# A nanobody against a YhcH/YjgK/YiaL family protein from Flavicella

The nanobody covers a patch of strands and neighbouring loops on a YhcH/YjgK/YiaL family protein from Flavicella. This surface mixes nonpolar side chains with lysines and acidic residues.

Target sequence: MILDKIDNQHLYSNCHPRFKKAFDYINQTDLSEAKLGKHSIDGDEVFGILMEYNTLKEVICKSESHKKYIDIQYMVAGEENVGMTTLVNQKPTTPYNETEDFTFYTLEPLPKLKLKTGYFAIFFPDDIHQTMIQVDYPKKLRKFVIKVLKDEL

Starting nanobody: DVQLVESGGGLVNPGGSLRLSCAASGRSVSTLSFGWFRQAPGKEREFVVAILPGGETHDAVSLEGRFTISRDNAKNTVYLQINSLRPEDTAVYYCASSDSDSVESAYDEEKYQYWGQGTLVTVSS

Computed backbone of the complex, before any changes:
């Protein structure tokens, strides 16, 4: 798992062949004014989802992992807490959903970091992450989630 | 198989309110995600608001909280309440549903499998 300010993107752009396209899209797009929903960056290999939502109490926020895609989550405006742990032997609450590319978990409370405006997080397949968590109270935010095809093959 | 029928569109004055209905058949509304989308003349269809199976709702910030989605499980119907109507709200409003319960899928109109025919809302200028 990576959490850093967007100005440090150059430290991570070579961690995967498709990361540069993802960061370039963030740099070249006015995400504060862009259309909500899907943004095609490179077909199904790199795409983004621009969302706005209210943060929630931790107890109702889902903990999840992905197998097919790596997440780059960029906070355009606002903040949330993010819970995280490494996938080892945790039993899923539900089987892997191949159509939506997620597995859900019910876990003990996780360590939290704040994802705030101008920061990004990278979640690899072994990163169980719990997002949408309110910092102090429910608050609206704008977040861009880029899906990067893992393509280890 | 899910069928969606929108109703409640019409001509309204600026500042008025309107409630759109989306009657669903084939499956319970409690098991589906629903979204409202709108298409103004000459523009692309855009996201307005969504409700997930658990009752969680999400709306476009640019709409300033004027649009509220709700559902009535007994009537198998989803609603869109529109308040403080403005001329720029003139559009065809579409109800859509999806099997996904993912927040990310709620924003992606390509993830919605079932669509109504739309209902026209006209706000006089």
């Amino acid at each position: 798992m990576i959490l850093d300010k967007i100005d440090n993107q150059h430290l991570y752009s070579n961690c995967h062949p498709r990361f540069k396209k993802a960061f370039d899209y963030i740099n070249q797009t006015d995400l504060s004014e862009a259309k909500l929903g899907k943004h095609s960056i490179d077909g199904d290999e790199v795409f983004g989802i621009l969302m706005e939502y209210n943060t929630l109490k931790e107890v109702i926020c889902k903990s999840e992992s992905h197998k097919k895609y790596i997440d780059i989550q960029y906070m355009v405006a606002g903040e949330e807490n993010v819970g995280m742990t490494t996938l080892v032997n945790q039993k899923p609450t539900t089987p892997y959903n191949e159509t939506e590319d997620f597995t859900f978990y019910t876990l003990e409370p996780l360590p939290k970091l704040k994802l705030k405006t101008g920061y990004f997080a990278i979640f690899f397949p072994d990163d169980i992450h719990q997002t949408m968590i309110q910092v102090d109270y429910p608050k609206k935010l704008r977040k861009f989630v880029i899906k990067v095809l893992k393509d280890e093959l | 198989d899910v069928q969606l029928v929108e109703s409640g569109g019409g001509l309204v004055n600026p500042g008025g309110s309107l409630r759109l209905s989306c009657a669903a058949s084939g499956r319970s509304v409690s098991t589906l995600s629903f979204g409202w989308f709108r298409q103004a003349p000459g523009k692309e269809r855009e996201f307005v608001v969504a409700i997930l199976p658990g009752g969680e709702t999400h709306d476009a910030v640019s709409l300033e909280g004027r649009f509220t989605i709700s559902r009535d499980n007994a009537k198998n119907t989803v609603y869109l309440q529109i308040n403080s109507l403005r001329p720029e709200d003139t559009a065809v409003y579409y109800c859509a549903s999806s099997d996904s319960d993912s927040v990310e899928s709620a924003y992606d109109e390509e993830k919605y499998q079932y669509w109504g025919q739309g209902t026209l809302v006209t706000v006089s200028s």

Residues are numbered sequentially along each chain, without an antibody numbering scheme. All structures and binding changes here are a model's predictions, not experimental observations. Each round edits the reference, the best design so far, and is compared with it.

## CDR3 and the target's strands

Round 1 introduces S105K/D108Y, which is predicted to weaken binding greatly. In the reference, binder Ser105 hydrogen-bonds to target Glu100, while binder Asp108 lies against target Lys38 and Ile49. The variant has no reliable pose. Larger side chains may crowd these sites, but neither edit can be blamed individually.

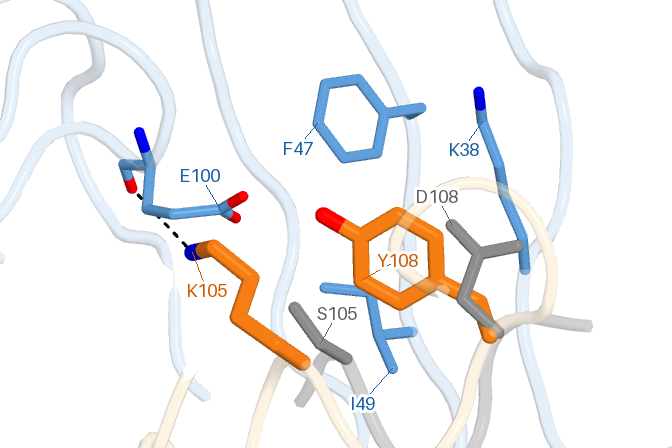
S105K/D108Y near target Lys38, Ile49 and Glu100, with old side chains gray, new ones orange and target residues blue. Throughout, dashed lines are the polar contacts of just the one model drawn; the discussion ignores those that don't recur across predictions.

With E110Q/K111R in round 2, the modelled interface deteriorates. Binder Glu110 forms a salt bridge with target Lys38, which the neutral glutamine only grazes. Arg111 improves on the lysine's marginal contacts, pairing with target Glu100 and hydrogen-bonding to the backbone of target Thr99. That gain apparently fails to repay the lost bridge.

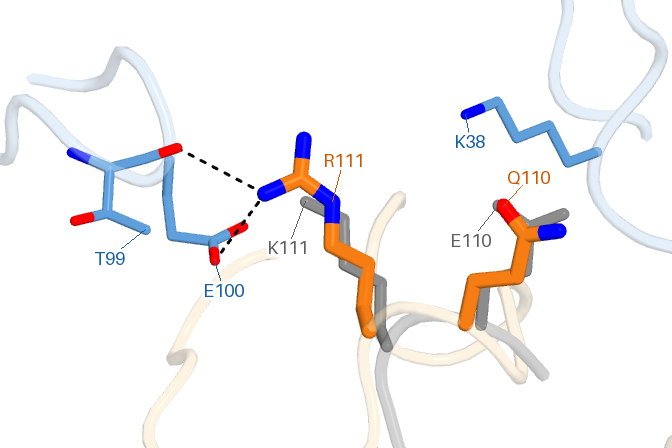
E110Q/K111R beside target Lys38, Thr99 and Glu100.

Round 3, E56V/Y107L, is far less likely to bind, by the model. Binder Glu56 in CDR2 only brushes the target, but Tyr107 rests on target Met51 and Glu52 and hydrogen-bonds to the Glu52 backbone. Leucine has neither a ring nor a polar group, so it is the more obvious suspect, although no dependable pose emerges to check this.

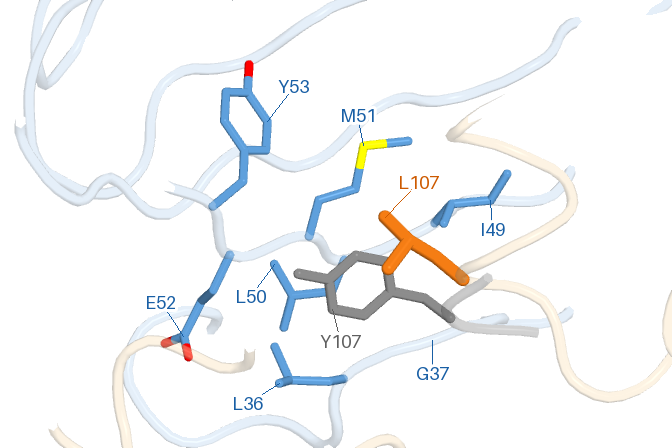
Y107L at target Ile49, Met51 and Glu52.

In round 4, E104D/Y107L is predicted to weaken binding sharply, and the pose is again uncertain. Binder Glu104 lies on target Met51 and reaches target Lys147 for a salt bridge; the shorter aspartate might fall short. Leu107 is common to both of these rounds, which adds suspicion without isolating its effect. The starting design remains the reference.

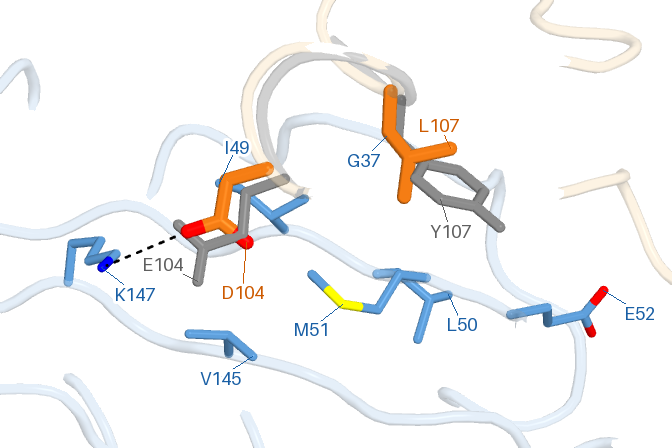
E104D/Y107L near target Met51, Glu52 and Lys147.

## The middle of CDR3 and the target's phenylalanines

Round 5 makes the single edit S102Y, and the modelled interface improves. Binder Ser102 touches only target Phe102. Tyrosine extends across target Glu64, Glu100, Phe102 and Phe104 and hydrogen-bonds to Glu64. Binder Val103 also gains contact with target Met51, while binder Arg45 loses a backbone hydrogen bond to target Lys35. The site seems to suit a large side chain with a polar tip, and this design becomes the reference.

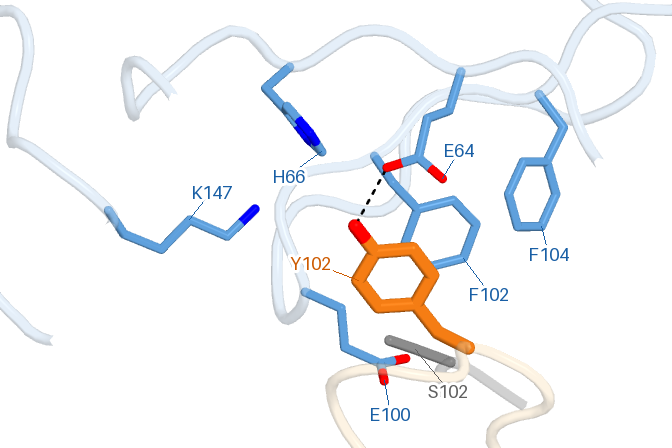
S102Y among target Glu64, Glu100, Phe102 and Phe104.

Y102R/Y107D, in round 6, makes binding much less likely, by the model, and cannot be placed with confidence. It replaces both the tyrosine just gained and binder Tyr107, which now covers target Leu36, Ile49 and Met51. An aspartate on that nonpolar patch would be costly to strip of water, though this pair cannot separate its effect from the arginine's.

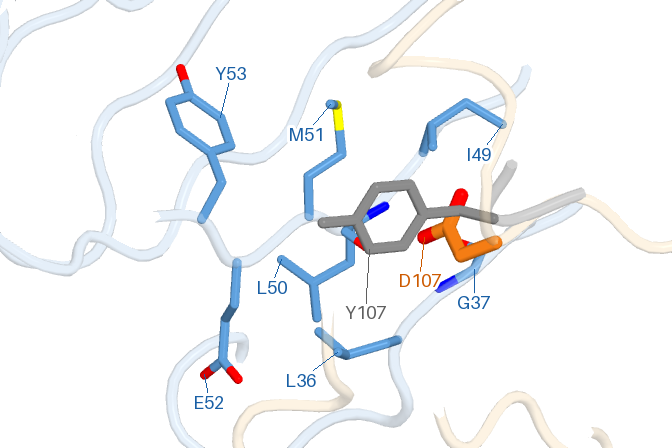
Y107D laid onto the reference pose, near target Leu36, Ile49, Met51 and Glu52.

Round 7 tests V103S, and predicted binding is essentially unchanged. Binder Val103 sits against target Met51 and Met132, which serine scarcely reaches. Elsewhere, binder Asp108 and Glu110 lose their contacts with target Lys38, while others appear, including a hydrogen bond from binder Tyr102 to target Lys147. The valine's packing appears dispensable, but the reference keeps it.

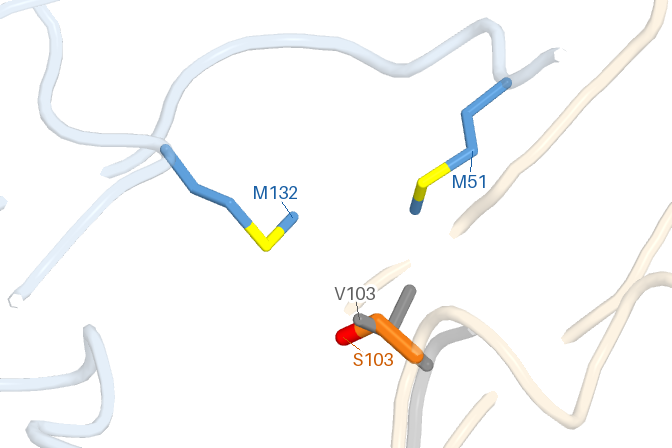
V103S beside target Met51 and Met132.

## The flanks of CDR3

Round 8 brings P53K/D108L, which is predicted to strengthen binding. Binder position 53, in CDR2, makes no lasting target contact with either side chain. Binder Asp108 touches target Lys38, whereas leucine contacts both Lys38 and Ile49, a sensible match for the lysine's hydrocarbon stem and the isoleucine. Binder Glu104 and Tyr107 also gain contacts, with target Ile49 and Gly37 respectively. The leucine is the likelier contributor, but an indirect effect of Lys53 remains possible. Both edits enter the reference.

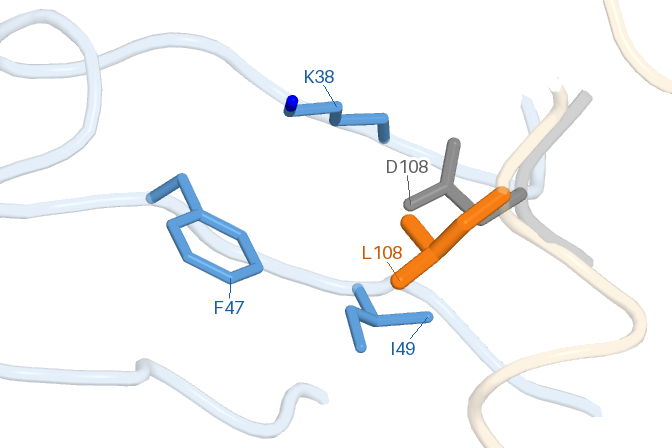
D108L against target Lys38, Phe47 and Ile49.

The modelled interface deteriorates markedly in round 9, with S100D/Y102I. Binder Ser100 hydrogen-bonds to target Glu100; aspartate instead sets one negative charge beside another. Binder Ile102 still touches target Glu100 and both phenylalanines but gives up the tyrosine's contact and hydrogen bond with target Glu64. Either change could be costly.

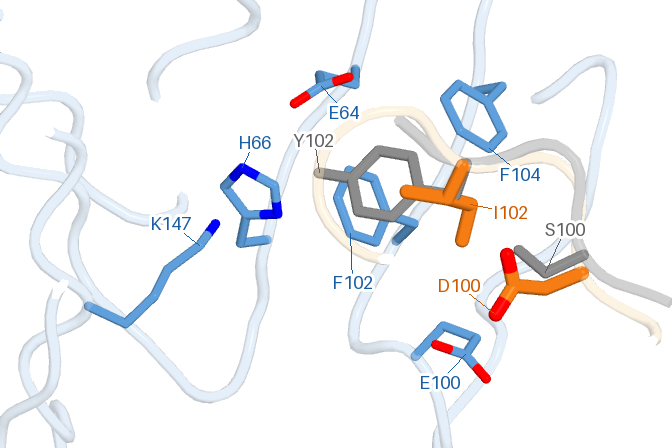
S100D/Y102I near target Glu64, Glu100, Phe102 and Phe104.

For Y107T/L108K in round 10, the model makes binding far less likely and finds no trustworthy pose. Threonine is probably too small to replace binder Tyr107 across target Gly37, Ile49 and Met51. Lysine in place of binder Leu108 would bring a positive charge close to target Lys38. Both explanations remain conjectures.

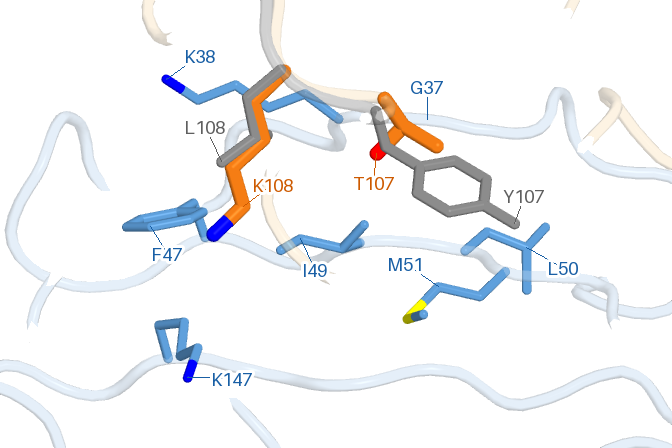
Y107T/L108K laid onto the reference pose, near target Gly37, Lys38, Ile49 and Met51.

Round 11 tries S100N alone, which is predicted to weaken binding. The binder's asparagine touches target Glu100 but loses the serine's hydrogen bond, and a new salt bridge from binder Lys111 to that glutamate does not compensate. Polarity alone seems insufficient here; the short hydroxyl probably has the more suitable geometry.

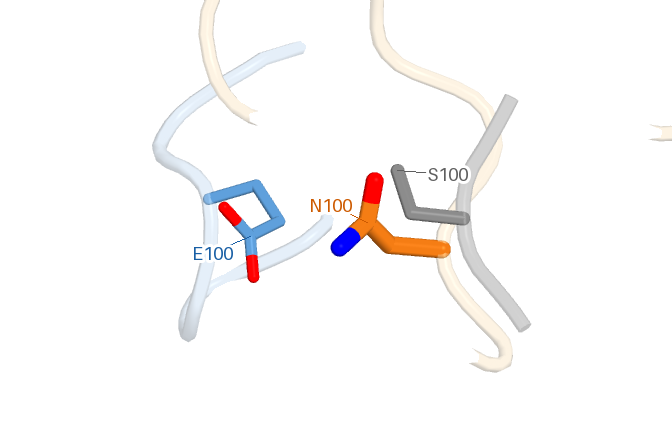
S100N beside target Glu100.

## CDR2 and the surrounding contacts

H58Y, the edit in round 12, leaves the modelled interface about as good as before. Binder His58 only skims target Glu52, Tyr53 and Met132, while tyrosine settles against the latter two. However, binder Asp101 loses its salt bridge to target Lys62, and binder Tyr107 leaves target Gly37. The gains and losses may cancel, and the edit is not kept.

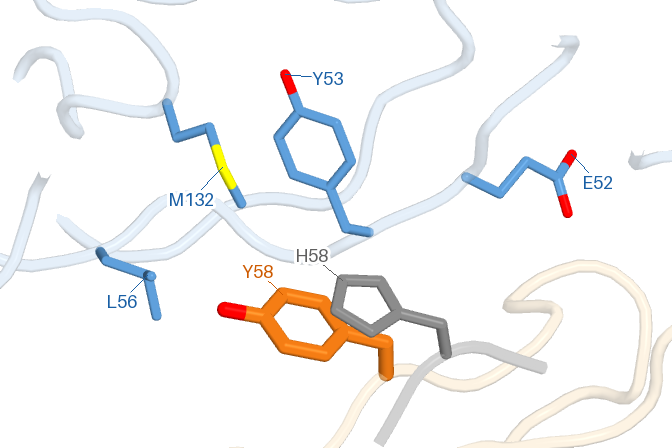
H58Y near target Glu52, Tyr53 and Met132.

After D59E/S100R in round 13, the design is less likely to bind, by the model. Binder position 59 has only faint contacts before and after. Binder Arg100 replaces the serine's hydrogen bond with a salt bridge to target Glu100, but the bridge between binder Asp101 and target Lys62 disappears. An attractive charge pair evidently does not guarantee a net gain.

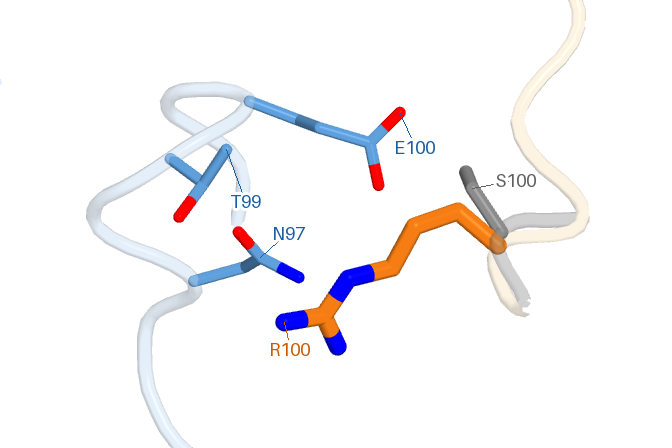
S100R near target Asn97, Thr99 and Glu100.

Round 14 combines S33T/H58Y, with no appreciable change in predicted binding. Binder position 33, in CDR1, has no steady contact either way. Binder Tyr58 again meets target Tyr53 and Met132, with the same losses as in round 12, while framework Glu44 of the binder gains a salt bridge to target Lys35. The round 8 design is still the reference.

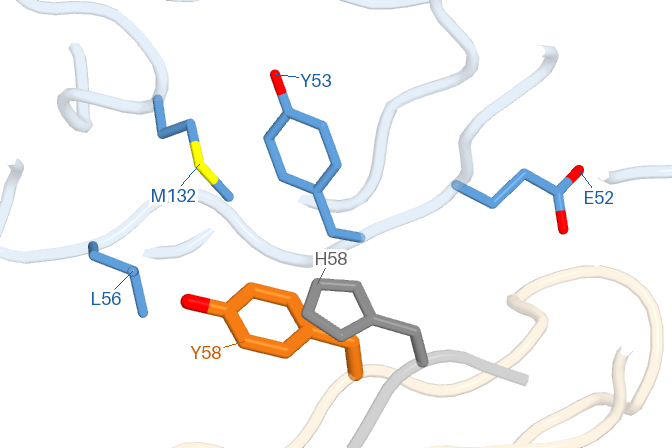
H58Y beside target Tyr53, Leu56 and Met132.

## CDR3 around the target's Glu64 and Lys147

In round 15, Y102R/Y107H is predicted to strengthen binding. Binder Arg102 keeps contact with target Phe102 and Phe104, turns the tyrosine's hydrogen bond with target Glu64 into a salt bridge, and hydrogen-bonds to the backbone of target Glu100, despite lying near the positive target Lys147. Binder His107 covers less surface than tyrosine but preserves the contact with target Met51 and the hydrogen bond to the Glu52 backbone. Binder Glu44 and Arg45 also engage target Lys35, and binder Thr57 bonds to target Asn54.

Both edits pass into the reference, and the credit cannot be divided. Since Arg102 also appears in round 6, Asp107 now looks the likelier cause of that loss, although the backgrounds differ.

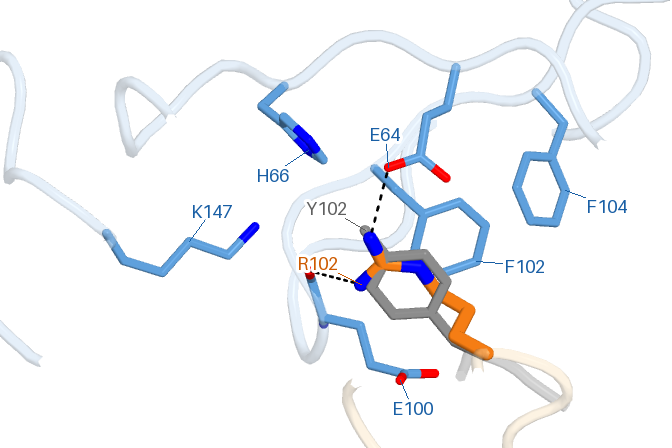
Y102R among target Glu64, Glu100, Phe102, Phe104 and Lys147.

Round 16 reverses a charge with E104K, and the modelled interface deteriorates severely. Binder Glu104 pairs with target Lys147 despite the nearby acids Glu64 and Asp71. Lysine keeps the contacts with target Ile49 and Met51 and pairs with Asp71, but now faces Lys147 with a like charge. Neighbouring binder Arg102 also loses its hold on target Phe104 and the Glu100 backbone. The site probably cannot accommodate another positive charge.

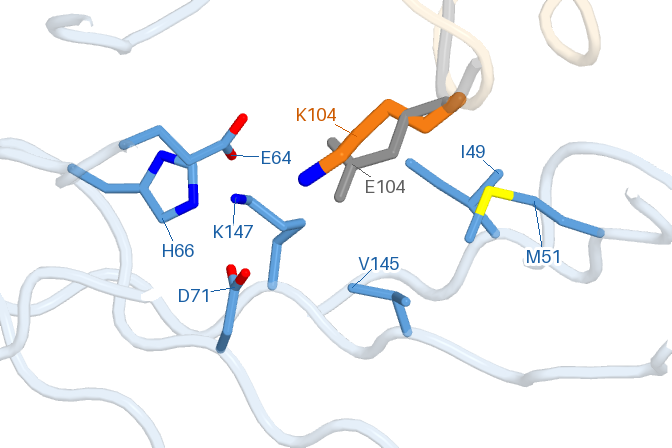
E104K among target Ile49, Met51, Asp71 and Lys147.

## The interface as a whole

The best design comes from round 15 and carries P53K/S102R/Y107H/D108L relative to the start. Its interface is confidently modelled, and it is predicted to bind far better than the starting nanobody.

Final nanobody: DVQLVESGGGLVNPGGSLRLSCAASGRSVSTLSFGWFRQAPGKEREFVVAILKGGETHDAVSLEGRFTISRDNAKNTVYLQINSLRPEDTAVYYCASSDSDRVESAHLEEKYQYWGQGTLVTVSS

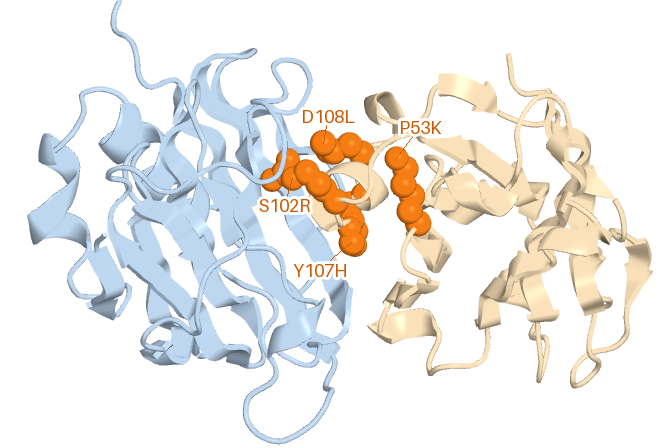
The final complex, with the target pale blue, the binder pale orange and side chains that differ from the start as orange spheres.

The predictions favor an interface carried mainly by CDR3. Binder position 102 suits a large side chain, tyrosine or arginine, that lies on the target's Phe102 and Phe104 and offers a polar group to its Glu64. Position 107 appears to need a ring that can hydrogen-bond, tyrosine or histidine, at target Met51 and the Glu52 backbone. Every variant with leucine, aspartate or threonine there loses a reliable pose, though each also carries another edit.

Around these, the model favors leucine at binder position 108 against target Lys38 and Ile49, serine at 100 facing target Glu100, and glutamates at 104 and 110 paired with target Lys147 and Lys38. Binder positions 58 and 103 tolerate the substitutions tried, without benefit. The predictions argue against lysine at 104, larger replacements for Ser100, and giving up an established polar contact just to gain a salt bridge elsewhere.